# Editing a nanobody against a bacterial GNAT acetyltransferase

A tryptophan on one of the target's helices is the landmark of this site, with two methionines and a proline-containing loop nearby. The target is a bacterial GNAT family acetyltransferase, and the binder is a 118-residue nanobody.

Target sequence: MKPIHIKEFVPQERAEEKIKLLPVFLEIWNAPENLPCLSPALLPFESEMVSMWLANHKDQGGRYFCALNDQGEILGVLVAKVSPLEGFEIYGVGVFPHRKGEGIGRRLVEYAVQVARSLHFKALRALVFADNTVMLCLLLTSGFVPTGMHYHVRADGADAVVLTTYV

Starting nanobody: EVQLVESGGGLVQPGGSLTLSCAASGSTSGIYPMAWYRQAPGKKRELVAGINIGRSTHYMDSVKGRFTISRDNAKNSVYLQMNSLRAEDTAVYYCAAVNPYYPWDFYWGQGTLVTVSS

All structures and outcomes here were computed, not measured. Numbering is sequential along each chain, and residues belong to the binder unless marked as the target's.

At the start, CDR3 lay against that tryptophan, target W53, and reached target P40, L127 and F129. CDR2 met target E46 and E48, while framework residues covered target A41, L43 and A155. Each design was built on the best so far, called the reference.

## Design 1: H58W and P103W

H58 in CDR2 rested on target P44, and P103 in CDR3 touched target P40 and W53. Engineered into the starting nanobody, the pair was predicted to preserve binding, and the reference stayed. W58 still met target P44. W103 reached target F25, W29, F45, V79 and Y91 as well, and hydrogen-bonded to the backbone of target L38. There was apparently room for a large ring, but the added contacts brought no net gain.

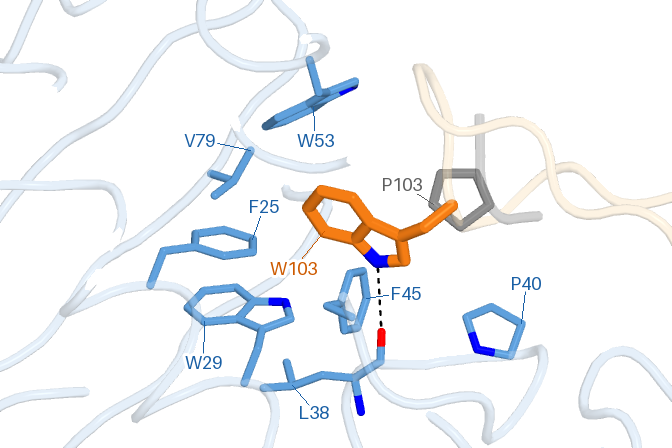
P103W among target F25, W29, F45 and W53, with the old side chain gray, the new one orange and target residues blue. Throughout, dashed lines are the polar contacts of just the one model drawn; the text goes by what most predictions agree on, which may be fewer bonds.

## Design 2: Y102D

Y102 in CDR3 only grazed target Y91. The binder with Y102D was expected to bind more avidly than the reference, and replaced it. D102 packed against target Y91 and hydrogen-bonded to it, suggesting that a short carboxylate suited this spot better than a bulky ring.

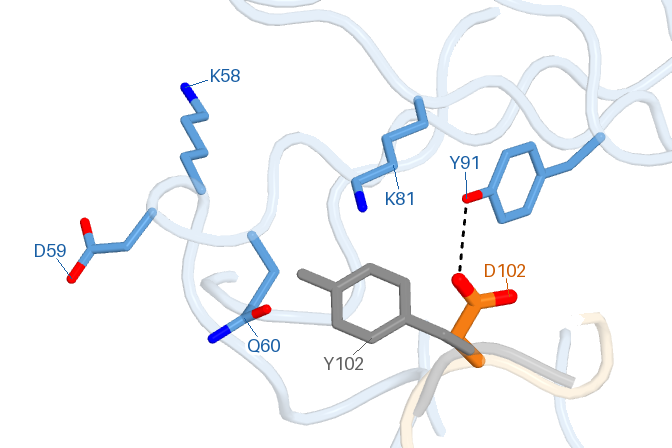
Y102D with target K58, D59, Q60, K81 and Y91.

## Design 3: F106L

F106 in CDR3 lay against target P40. Predicted affinity improved, and the edit was carried forward with Y102D. L106 contacted both target P40 and A41, so a branched aliphatic side chain may have fitted this loop better. Elsewhere, G54 and S56 gained hydrogen bonds to target E46 while D102 lost its bond to target Y91, so the cause may not have been purely local.

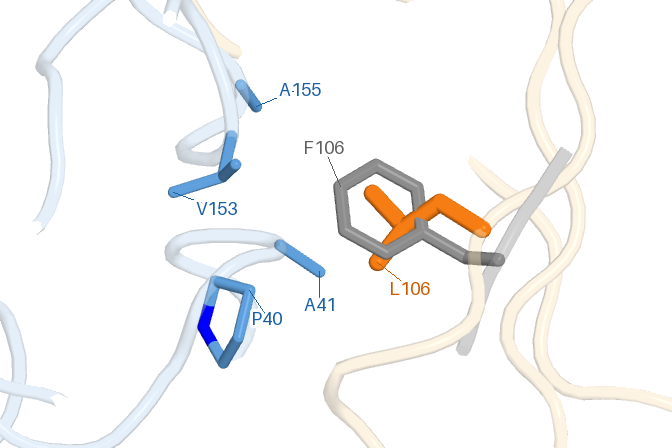
F106L with target P40, A41, V153 and A155.

## Design 4: R55L

R55 in CDR2 brushed target E46. Introducing leucine left modelled binding about the same, and the edit was dropped. L55 found no lasting partner, which suggests the arginine's charge had contributed little.

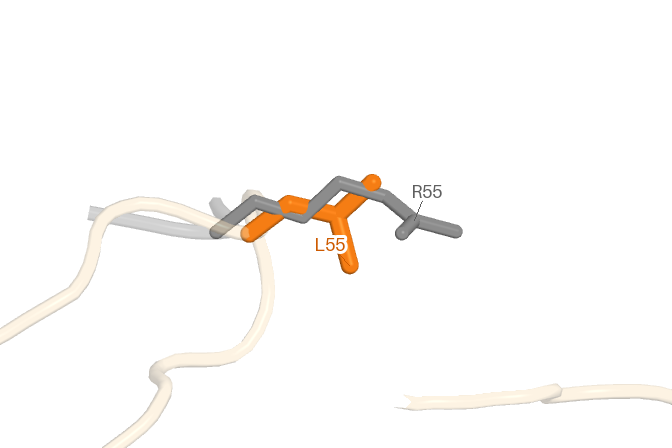
R55L, with no target residue near enough to draw.

## Design 5: H58Y

H58 sat on target P44. With tyrosine there, the binder was expected to bind about as avidly as the reference, so histidine stayed. Y58 made the same contact, and either ring could presumably cover the proline.

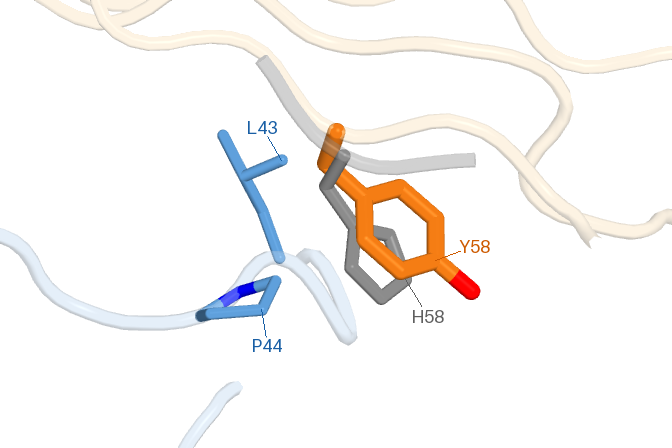
H58Y with target L43 and P44.

## Design 6: P103L

P103 leaned on target W53. Computed affinity showed no real departure from the reference, which stood. L103 added target F45 and a backbone hydrogen bond to target Y91, while S56 lost its bond to target E46. These changes may have offset each other.

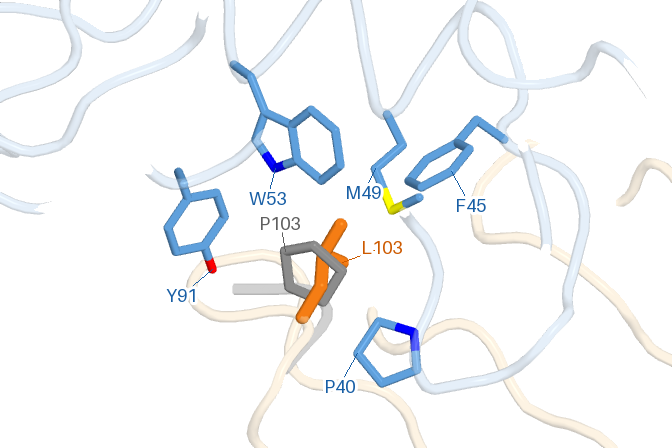
P103L with target F45, W53 and Y91.

## Design 7: P33W and W104V

P33 in CDR1 skimmed target L43 and M49, while W104 in CDR3 packed against target P40, L127 and F129. Together the edits loosened predicted binding and were discarded. V104 scarcely reached target P40. W33 pressed on target L43, P44 and E46, and the hydrogen bonds to that glutamate shifted from G54 and S56 to Y32 and N52. Lost CDR3 packing, disturbed CDR2 bonding or both could have been responsible.

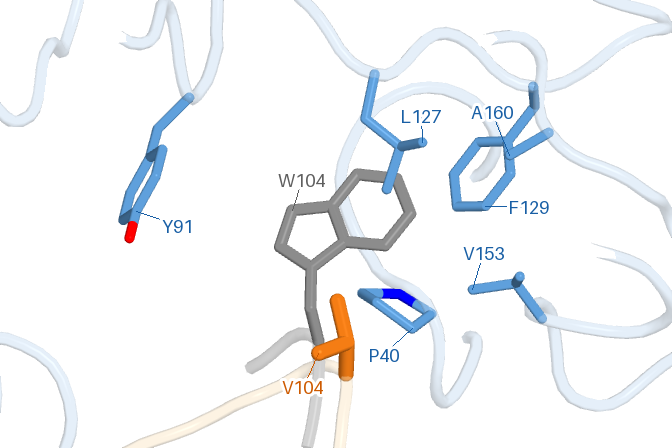
W104V with target P40, Y91, L127 and F129.

## Design 8: P100R

P100 in CDR3 touched target M52, and its backbone hydrogen-bonded to target W53. The arginine version was expected to bind about as well as the reference and was not kept. R100 retained both interactions, so neither seemed to need the proline ring.

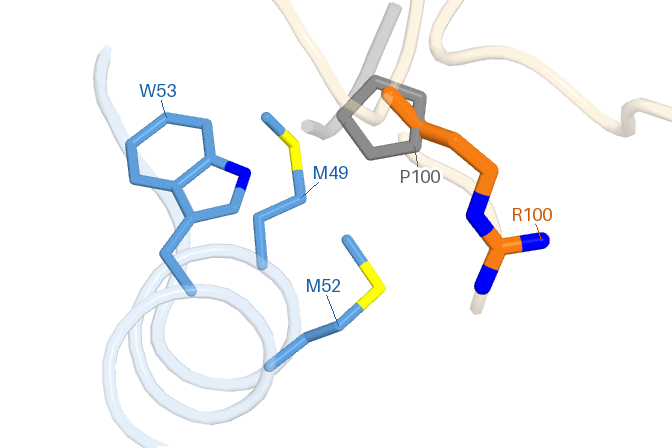
P100R with target M49, M52 and W53.

## Design 9: N52G and P103Y

N52 in CDR2 lay against target E46 and hydrogen-bonded to the backbone of target P44, while P103 rested on target W53. Predicted affinity rose, and this design became the reference.

G52 hardly touched target E46. Y103 settled among target P40, F45 and W53 and hydrogen-bonded to target W29. Tyrosine plausibly suited an aromatic pocket with a polar partner, and glycine may have given CDR2 room beside the glutamate. Since the edits arrived together, this design could not assign credit.

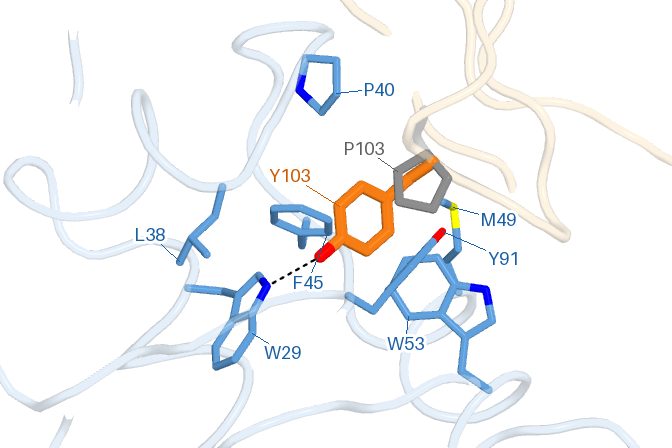
P103Y with target W29, P40, F45 and W53.

## Design 10: P100L and Y103W

P100 contacted target M52, and Y103 occupied the aromatic pocket, bonded to target W29. Built into the reference, the pair roughly preserved computed binding and was set aside. L100 kept target M52 and made a backbone hydrogen bond to target W53. W103 reached target F25, V79 and Y91 and bonded to the backbone of target L38 instead of target W29, perhaps an even trade.

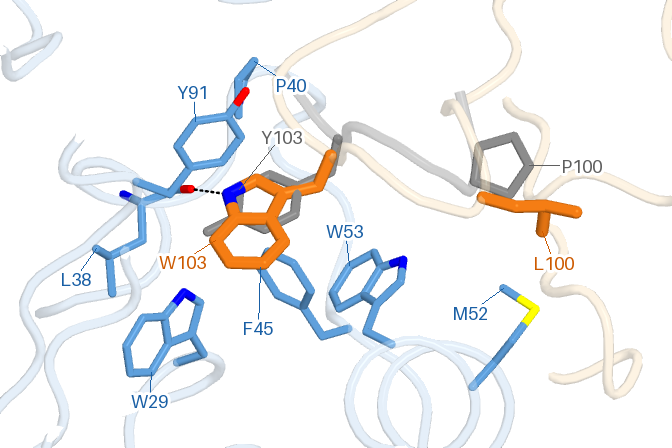
Y103W and P100L with target W29, L38, F45, M52 and W53.

## Design 11: H58W

H58 still rested on target P44. The binder with H58W alone was predicted to bind about as avidly as the reference, which was retained. The larger ring found no further partner, so its extra surface probably went unused.

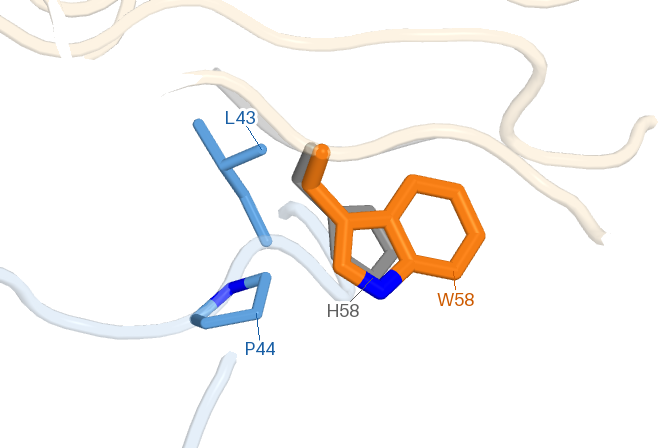
H58W with target L43 and P44.

## Design 12: Y101V

Y101 in CDR3 made only glancing contact with target K81. Modelled affinity stayed about level, and tyrosine remained. V101 merely brushed target W53 and Q60, as might be expected at the rim of an interface.

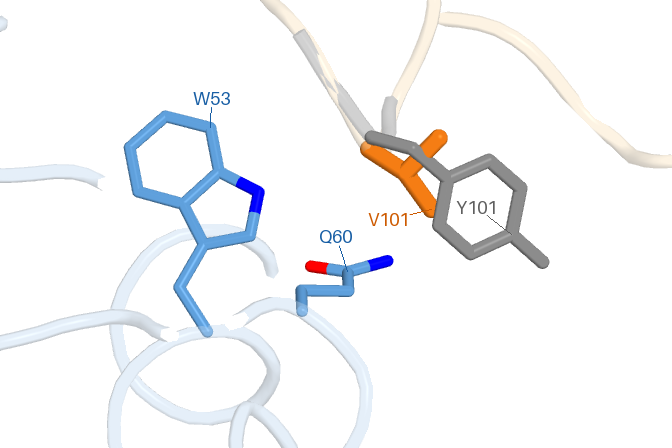
Y101V with target W53 and Q60.

## Design 13: N99Y

N99 in CDR3 just reached target M49. Installing tyrosine made little difference to predicted binding, and the edit was not adopted. Y99 touched the methionine just as lightly, apparently having no surface to settle on.

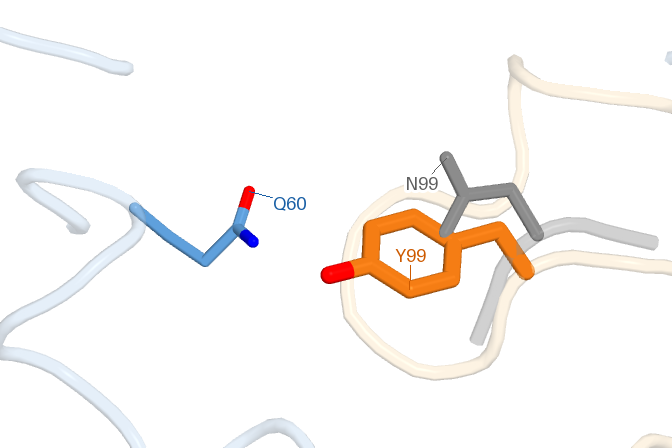
N99Y with target Q60.

## Design 14: W104Q

W104 packed against target P40, Y91, L127 and F129. The glutamine version was expected to bind about as tightly as the reference, so tryptophan stayed. Q104 lost target L127 and F129 but kept target P40 and Y91, adding backbone-mediated hydrogen bonds with the latter. Those bonds may have compensated for the lost hydrophobic packing, something valine's side chain could not offer.

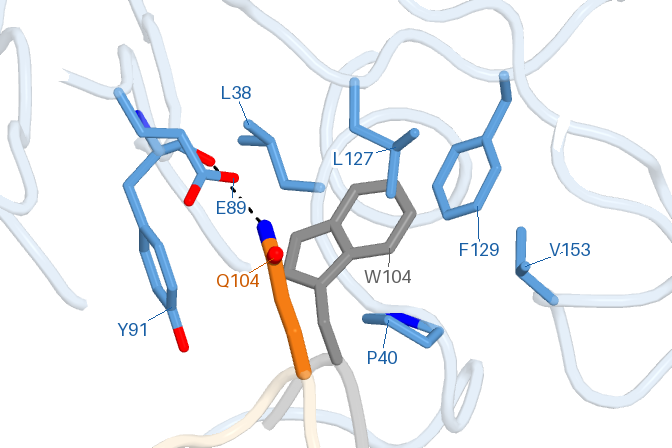
W104Q with target P40, Y91, L127 and F129.

## Design 15: Y103I

Y103 bonded to target W29 and lay among target P40, F45 and W53. Computed affinity was essentially unchanged, as was the reference. I103 kept that packing and exchanged the bond to target W29 for contact and a backbone hydrogen bond with target Y91. The tyrosine hydroxyl therefore looked replaceable.

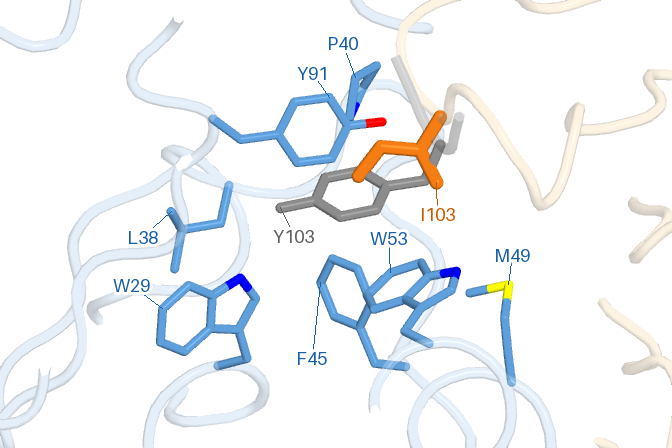
Y103I with target W29, F45, W53 and Y91.

## Design 16: G54R and V98P

The backbone of G54 in CDR2 hydrogen-bonded to target E46, while V98 in CDR3 grazed target A41 and M49. Engineered into the reference, the pair greatly loosened predicted binding and was rejected. R54 formed a salt bridge with target E48 but lost the backbone bond. P98 had no stable target contact, and Y37 stopped packing against target A41. Removing glycine and adding proline both restrict the backbone, so either loop could have been strained.

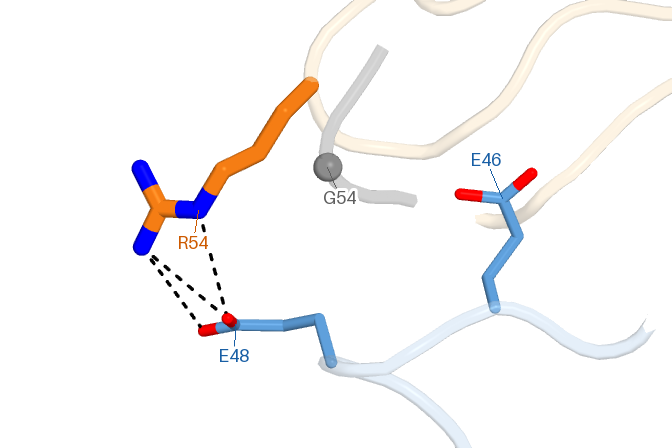
G54R with target E46 and E48.

## Design 17: G52S

G52 was in faint contact with target E46. The binder with G52S was expected to bind less avidly than the reference, so glycine stayed. S52 pressed against target E46, and both I53 and G54 lost their backbone hydrogen bonds to it, with G54 turning to target E48. Even a small side chain seemed to keep the glutamate from nesting against the loop, which suggests that N52G had contributed in design 9.

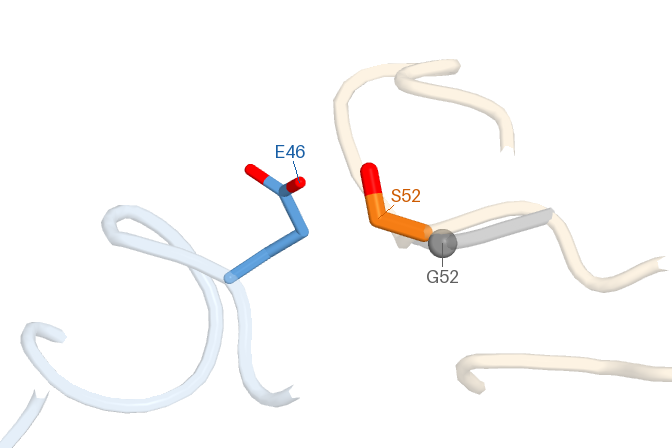
G52S with target E46.

## Design 18: Y101T

Y101 lightly touched target K81. Predicted affinity showed no clear change, and the edit was left out. Like valine, T101 only skimmed target W53 and Q60, again pointing to a peripheral position.

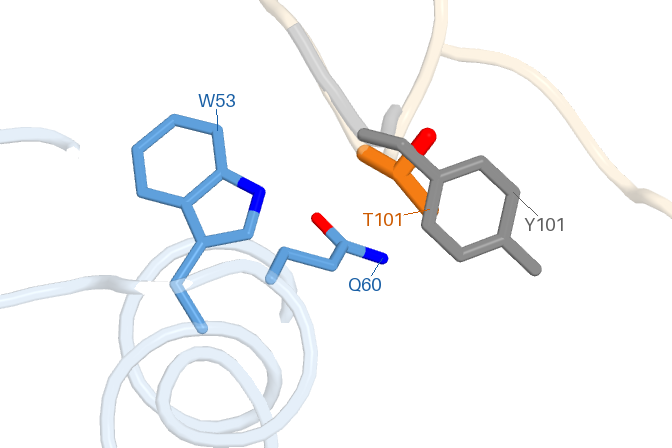
Y101T with target W53 and Q60.

## The final design

Design 9 was the best overall, carrying N52G, Y102D, P103Y and F106L. It was predicted to bind far better than the starting nanobody. Its interface was modelled with confidence and included a salt bridge between D102 and target K81.

Final sequence: EVQLVESGGGLVQPGGSLTLSCAASGSTSGIYPMAWYRQAPGKKRELVAGIGIGRSTHYMDSVKGRFTISRDNAKNSVYLQMNSLRAEDTAVYYCAAVNPYDYWDLYWGQGTLVTVSS

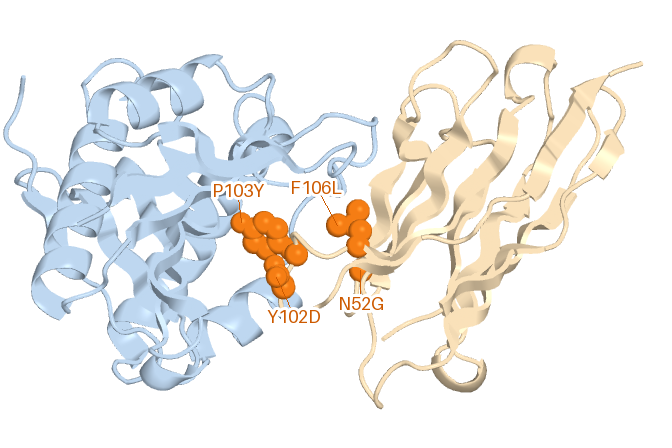
The whole final complex, with the target pale blue, the binder pale orange and side chains that differ from the start as orange spheres.

## What this target wants

In CDR3, the predictions favored a short acidic residue at 102, beside target K81 and Y91, and leucine over phenylalanine at 106, against target P40 and A41. Position 103 filled the pocket at target F45 and W53 about equally well with tyrosine, isoleucine or, in a paired edit, tryptophan. Position 104 worked through either tryptophan's broad packing or glutamine's hydrogen bonding.

In CDR2, they favored glycine at 52, with S56 and the backbones of I53 and G54 holding target E46. Framework residues Y37, R45, L47 and W108 covered target A41, L43 and A155 but were never varied. Positions 55, 58, 99, 100 and 101 tolerated the edits tried without benefiting.

The predictions argued against serine at 52, against P33W with W104V, and most strongly against G54R with V98P. All of these broke the bond between the G54 backbone and target E46, so that arrangement appeared worth protecting.